The target is an adhesin from Alteromonadales bacteria, or possibly one domain of it. The site spans several strands and neighboring loops, which a 63-residue minibinder meets with a strand and a helix.

Target sequence: MYRKSIKIGLVAALASCFTVNAATQVVTVTASVDSSLTVIDTSGSWDAPIAMAVNSAGDGLQTKNINLNMVSNNYKDVLITLQSFPSLTDSVNGTSIPMTFKIADTALAQNTPVTIDKDALYNTTEGAITSAKDITLSIESASTTALASGQYRGSFTFDFSIAP

Starting binder: SFRAFLWIMASLNGPPGAPNAPEPGRGAPPTPAQEAILEEFFREFREHRERFRAEQARKAAQQ

Here is the predicted structure of the unmutated complex.
């Protein structure tokens, strides 16, 4: 009788090895994701510097648009804050190009939070987020006069936070 | 919160705004001074990207 139990136990152990499934792993991952916010750039701009071309009139830069998706489990508004001074600088010539950043056509002032409506950010079913919507971050020059030649550069920090 | 960094550059090598002027920056290679500035900019960008990715990895591990 114990010989049959040994054979049954061996088969059960092999079946347990093959029946280890992703459901346990999925439950663990799902339980850990409840409150984070991540912003995805579907245009690829977070991972590479952006080169902006001068417009044909020479008095501004061609507008660059970046498509963003917010990834969150919280169906709430998001605050975006530009934390950097909006200017590109040529450190050799000491000249600069004033810049305008916009989120969905709303201009961002340095250190002034702007609220993005949650319904512009998410598709929902029964109150739960099912997918993100595209929202545009626009990069514009603010100059109205001819731009001086030079090598202009800048780095700009944006903070995104879930609204209270 | 989530923090993002944009690194932006513009190279303007010709006279601004002139009608039918030669296209700015076209066909003209960067000068050595411009190359040094661009190399420093890309080095600074790579360092920031590494810190940013490390921060995102820590946030993902805390979820």
């Amino acid at each position: 009788m114990y010989r049959k139990s040994i054979k049954i136990g061996l088969v059960a152990a092999l079946a347990s090895c093959f029946t280890v499934n992703a459901a346990t792993q999925v439950v663990t991952v799902t339980a850990s994701v409840d409150s984070s916010l991540t912003v995805i750039d579907t245009s690829g701009s977070w991972d590479a510097p952006i080169a902006m071309a001068v417009n044909s009139a020479g008095d501004g830069l061609q507008t660059k648009n970046i498509n963003l998706n917010m990834v969150s489990n919280n169906y709430k508004d998001v605050l975006i804050t530009l934390q950097s001074f909006p200017s590109l600088t040529d450190s050799v010539n000491g000249t600069s190009i004033p810049m305008t950043f916009k989120i969905a056509d709303t201009a961002l002032a340095q250190n002034t939070p702007v609220t993005i409506d949650k319904d512009a950010l998410y598709n929902t079913t029964e109150g739960a987020i099912t997918s993100a919507k595209d929202i545009t971050l626009s990069i514009e020059s603010a100059s109205t006069t001819a731009l001086a030649s030079g090598q202009y550069r800048g780095s700009f920090t944006f903070d995104f936070s879930i609204a209270p | 919160s989530f923090r993002a960094f944009l690194w932006i550059m513009a190279s303007l090598n010709g006279p601004p705004g002139a009608p039918n002027a030669p296209e700015p920056g076209r066909g003209a290679p960067p000068t050595p001074a411009q190359e040094a500035i661009l190399e420093e900019f890309f080095r600074e960008f790579r360092e920031h990207r590494e810190r940013f990715r490390a921060e995102q990895a820590r946030k993902a591990a805390q979820q």

All structures here, and all judgments of whether an edit helps or harms binding, are computed rather than measured. Each design makes one edit to the template, the best binder so far, which is initially the starting sequence.

Trp7Phe shrinks a ring on the binder's strand that rests against target Pro49 and Ser155. With this edit, the target is predicted to find the binder an essentially unchanged partner. The pose shifts, but phenylalanine keeps those contacts, so the smaller ring appears sufficient.

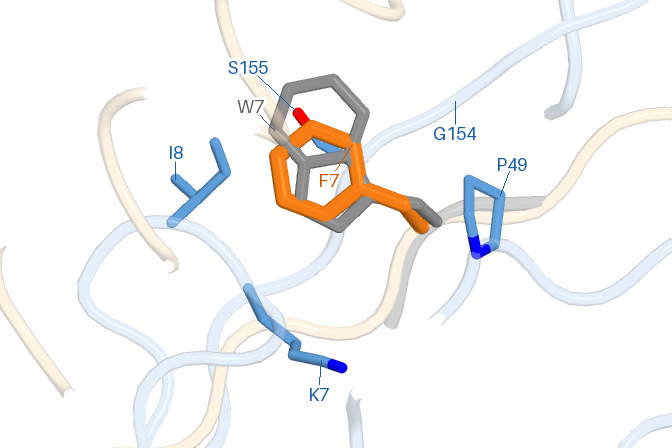
Trp7Phe near target Pro49, Gly154 and Ser155, with the old side chain gray, the new one orange and target residues blue. Dashes in these pictures mark polar contacts in a single prediction; a bond that most other predictions lack is treated as absent in the text.

Lys59Arg alters a helix position with no steady target contact. The computed outcome is no real change in binding. Arginine keeps the charge and likewise finds no lasting partner.

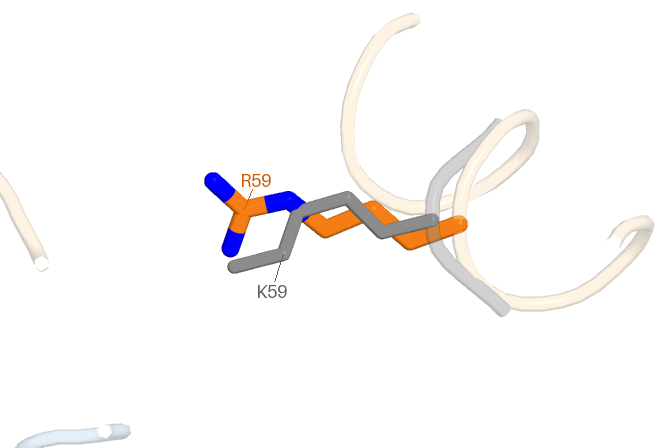
Lys59Arg, with the old binder laid onto the new pose and no target residue close enough to draw.

Gly14Thr adds a side chain to a loop residue that grazes target Ser149. Once it is made, the modelled interaction is about as strong as the template's. The pose moves, yet threonine only brushes target Leu147, probably too lightly to matter.

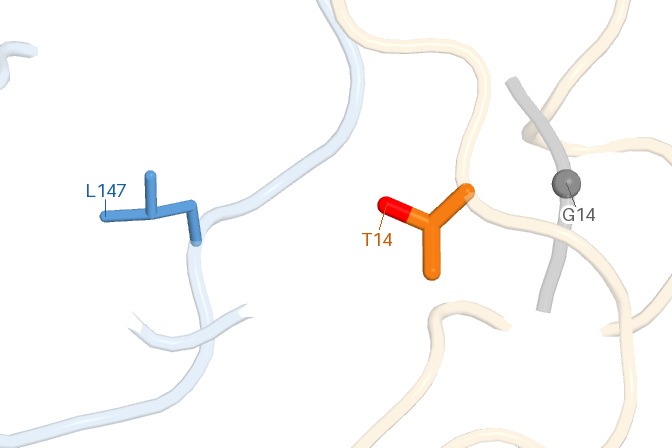
Gly14Thr beside target Leu147.

Leu6Asp replaces a strand residue nestled among target Trp46, Ile66, Ile139 and Phe158. The binding prediction is a large loss, and the edit is dropped. The binder cannot be placed reliably, but the likely cause is the cost of burying a charge among nonpolar side chains.

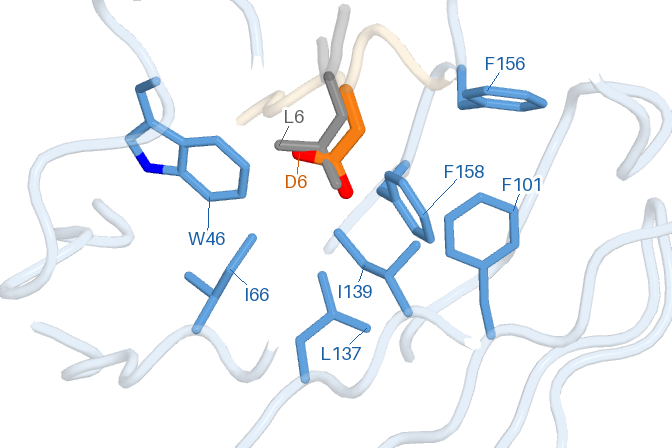
Leu6Asp laid onto the template's pose, among target Trp46, Ile66, Ile139 and Phe158.

Leu12Gln changes the end of the strand, where leucine touches target Val54, Leu147, Ser149 and Tyr152. Once it is in the sequence, predicted affinity is about the same. In a shifted pose, glutamine meets target Ala148 and Ser149 and hydrogen-bonds to the backbone of Leu147. New polar contacts, here and in the adjoining binder loop, may offset the lost packing.

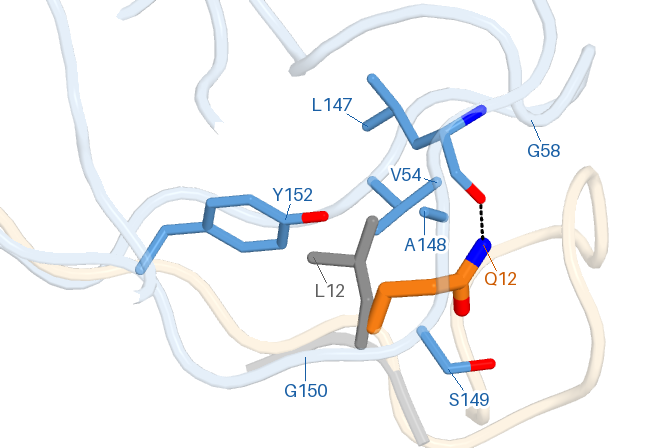
Leu12Gln near target Val54, Leu147, Ala148 and Ser149.

Leu12Trp puts a large ring in place of the same leucine. If it is introduced, binding is expected to stay about level. Tryptophan trades target Tyr152 for Gly58 and also bonds to the Leu147 backbone, suggesting a position with room for varied side chains.

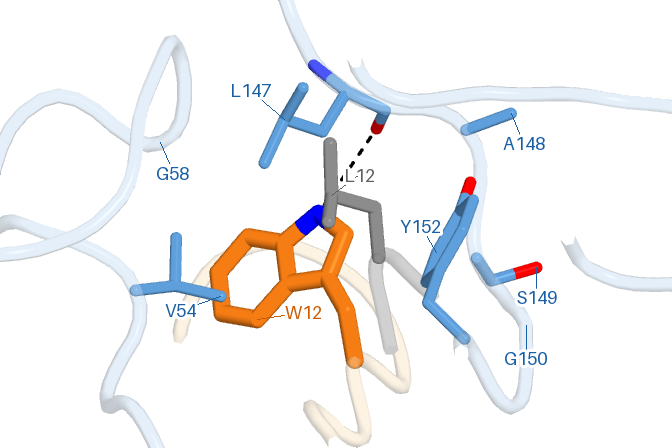
Leu12Trp near target Val54, Gly58, Leu147 and Ser149.

Pro16Lys removes a loop proline lying against target Ala146 and Leu147. The target is predicted to hold this design about as tightly as the template. Lysine makes no steady contact, so the proline's packing probably contributes little.

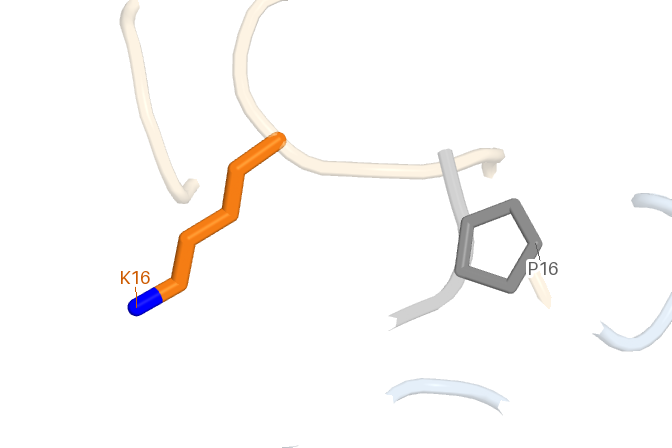
Pro16Lys, with the old binder superimposed on the new pose and no target residue in range.

Phe45Val shortens a helix side chain that covers target Asp47, Ala48 and Pro49. The predicted outcome is a loss of binding, so phenylalanine stays. No dependable pose emerges, but valine is plausibly too short to reach this target loop.

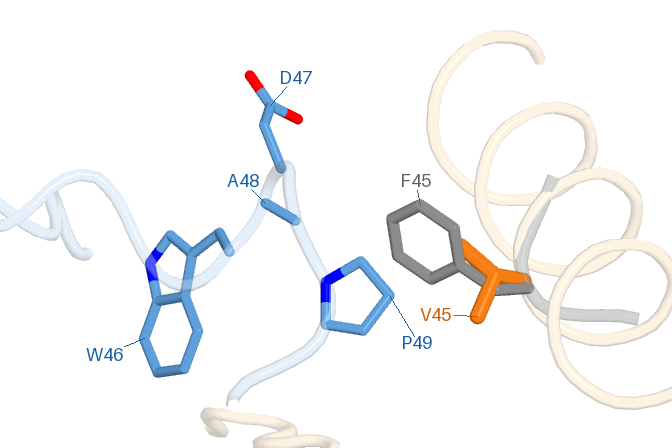
Phe45Val laid onto the template's pose, beside target Trp46, Asp47, Ala48 and Pro49.

Ile8Ser alters a strand residue surrounded by target Met52, Leu88, Phe101, Ile139 and Phe156. Once it is made, the modelled interaction is undermined, and the template stands. The binder's placement is uncertain, though a small polar serine would presumably leave this hydrophobic pocket underfilled.

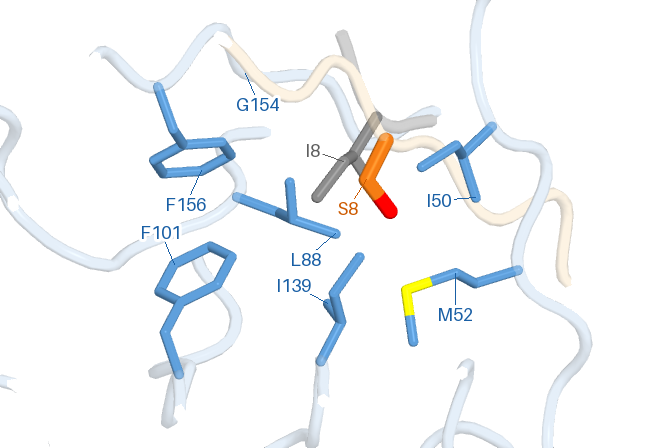
Ile8Ser laid onto the template's pose, among target Met52, Leu88, Phe101, Ile139 and Phe156.

Ile37Asp puts an acid on the helix where isoleucine contacts target Val92 and Arg153. The binding prediction is a gain, and this design becomes the template. Aspartate forms a salt bridge with target Arg153 and a hydrogen bond with Ser91, while binder Gln34 gains a hydrogen bond to target Asp90. The side chain disfavored at binder position 6 probably helps here because it meets an opposite charge.

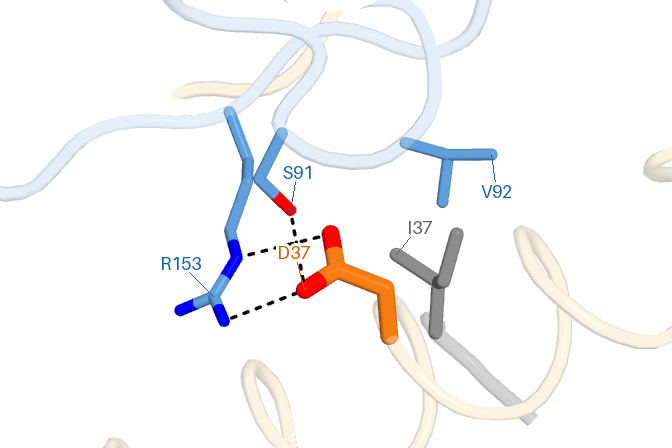
Ile37Asp with target Ser91, Val92 and Arg153.

Leu6Ser returns to the leucine seated among target Trp46, Ile66, Ile139 and Phe158. With serine in the sequence, predicted affinity is lower, and leucine is retained. The pose shifts, and the backbone hydrogen bond to target Phe156 survives while the packing disappears. Since even an uncharged replacement costs something, nonpolar bulk itself seems to matter.

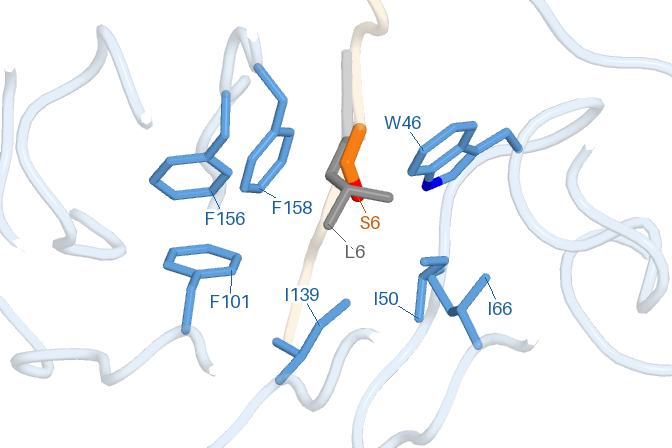
Leu6Ser among target Trp46, Ile66, Ile139, Phe156 and Phe158.

Phe2Trp enlarges a strand residue touching target Ala31, Leu37, Thr38, Val39 and Phe160. If it is introduced, computed binding stays about the same. Tryptophan keeps all these neighbors except Ala31, so either ring apparently serves.

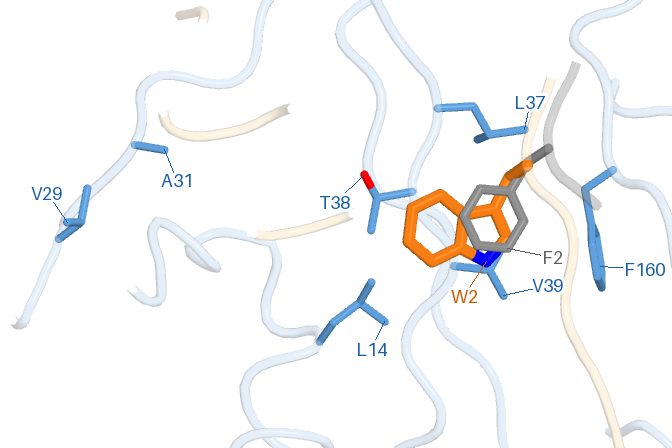
Phe2Trp near target Ala31, Leu37, Thr38, Val39 and Phe160.

Met9Tyr changes a strand residue that leans on target Ala51 and pairs through its backbone with Ile50 and Met52. The target is predicted to find this design a tighter partner, and the edit is carried forward. Tyrosine preserves those interactions and adds packing against target Pro49, Ile50 and Arg153, a wider reach that may explain the gain.

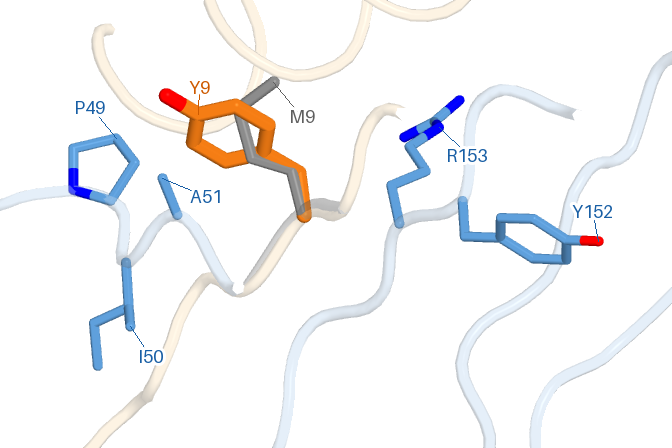
Met9Tyr with target Pro49, Ile50, Ala51 and Arg153.

Phe41Gly strips the helix of a ring that lies on target Pro49 and Arg153. The computed outcome is a loss of binding, and the edit is set aside. Glycine scarcely reaches Arg153, and its flexibility may also destabilize the helix.

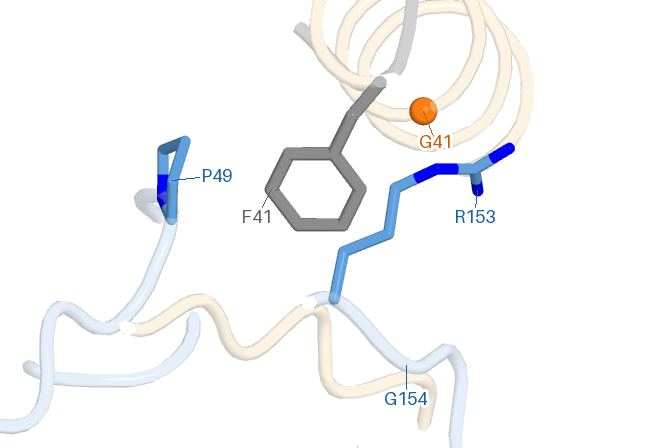
Phe41Gly near target Pro49, Arg153 and Gly154.

Phe5Thr replaces a ring on the strand that contacts target Thr157. Once it is made, the modelled interaction is strengthened, giving a new template. Threonine fits against target Ser155, Phe156 and Thr157 and hydrogen-bonds to the last of these. Its hydroxyl probably suits this polar surface, and its branched shape generally favors strands.

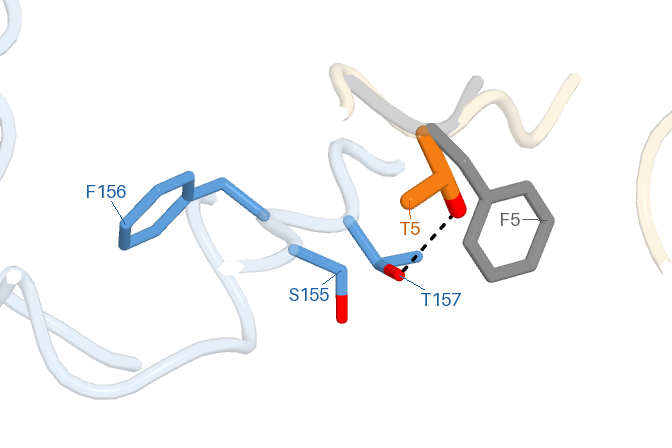
Phe5Thr alongside target Ser155, Phe156 and Thr157.

Ala33Trp adds bulk where the helix touches target Val92. The binding prediction is a loss, so alanine remains. Tryptophan still touches Val92, and binder Arg3 gains a salt bridge to target Asp159, so the contacts do not explain the result.

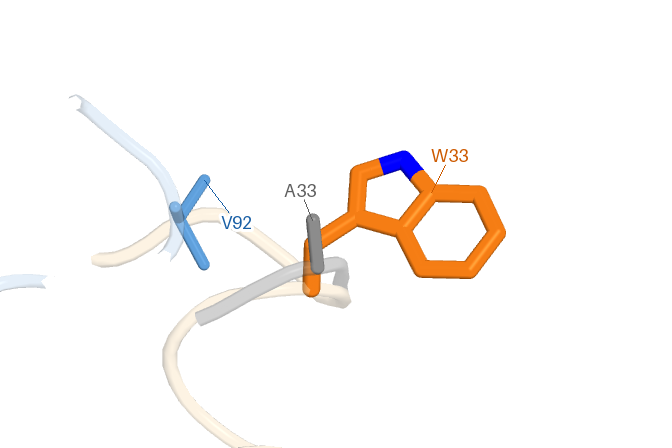
Ala33Trp beside target Val92.

Gln63Tyr changes the binder's C-terminal residue, which only skims target Ser36. With tyrosine in the sequence, expected affinity is essentially unchanged. The ring settles on no target residue, consistent with a tail outside the main interface.

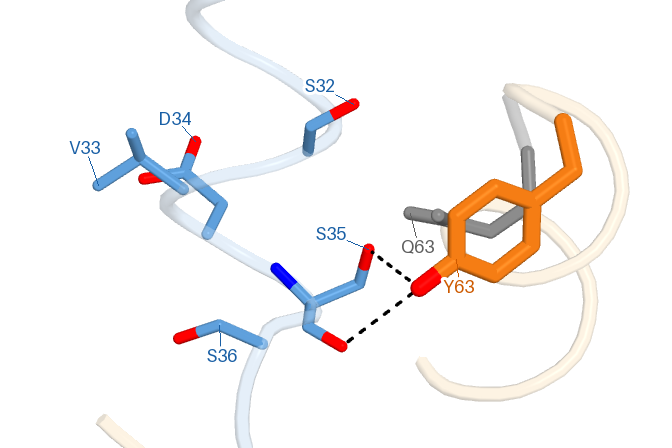
Gln63Tyr near target Ser32 through Ser36.

Tyr9Arg exchanges the ring lying against target Pro49, Ile50, Ala51 and Arg153 for a long, charged side chain. If it is introduced, binding is predicted to hold about steady, and the template keeps tyrosine. Arginine retains the backbone pairing and touches target Ala51 and Arg153. Reaching Arg153, which methionine does not do, may matter more than being aromatic.

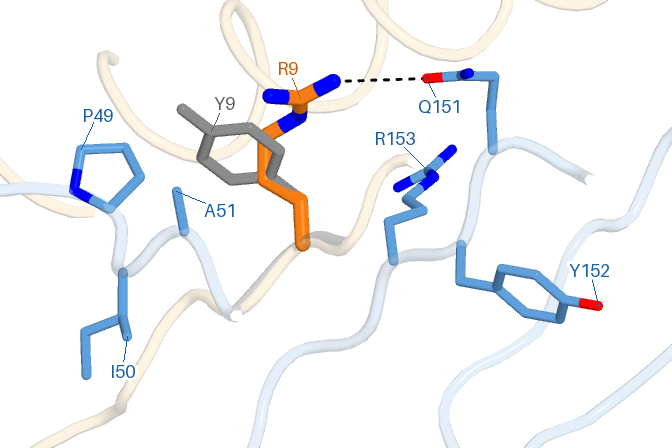
Tyr9Arg with target Pro49, Ile50, Ala51 and Arg153.

Arg3Glu reverses the charge of a strand residue in light contact with target Gln83, Thr157, Phe158 and Asp159. The target is expected to find the binder much the same partner, so the template stands. Glutamate hydrogen-bonds to target Gln83 but sits against the like-charged Asp159, and these effects may cancel.

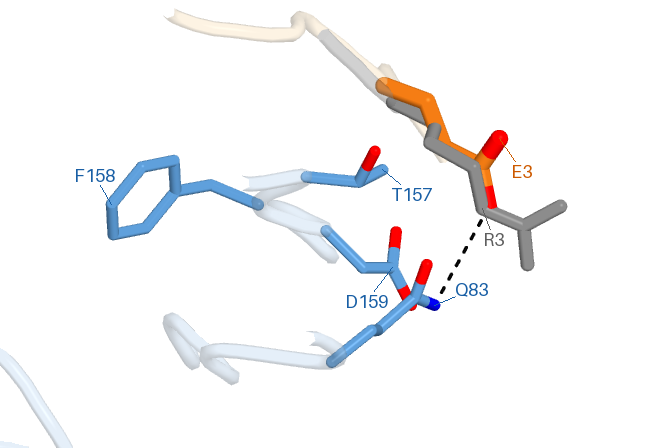
Arg3Glu near target Gln83, Thr157, Phe158 and Asp159.

The best design overall carries Phe5Thr, Met9Tyr and Ile37Asp, and in the predictions it ranks far above the start.

Final binder: SFRATLWIYASLNGPPGAPNAPEPGRGAPPTPAQEADLEEFFREFREHRERFRAEQARKAAQQ

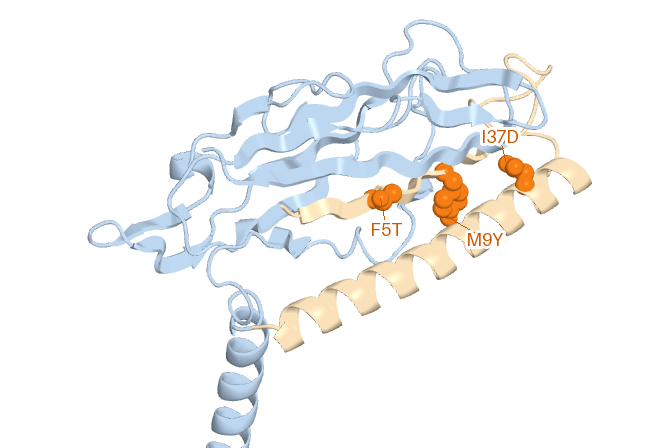
The final complex, with the target pale blue, the binder pale orange and the side chains changed by Phe5Thr, Met9Tyr and Ile37Asp as orange spheres.

For this target, the predictions favor a binder strand whose backbone pairs with target Gly150 through Phe160 on one edge and with Ile50 and Met52 on the other. Binder positions 6 and 8 call for hydrophobic side chains such as leucine and isoleucine to fill nonpolar pockets. Threonine is preferred to phenylalanine at position 5, and position 9 does well with tyrosine or arginine reaching target Arg153. Either phenylalanine or tryptophan serves at binder positions 2 and 7.

On the binder's helix, the predictions favor aspartate at 37, facing target Arg153 and Ser91, and phenylalanines at 41 and 45, covering target Arg153 and the Asp47 to Pro49 loop. Binder positions 3, 12, 14, 16, 59 and 63 tolerate the substitutions tried. The changes to avoid, by these predictions, are a charge or small polar residue in the hydrophobic pockets, loss of the rings at 41 and 45, and tryptophan at 33.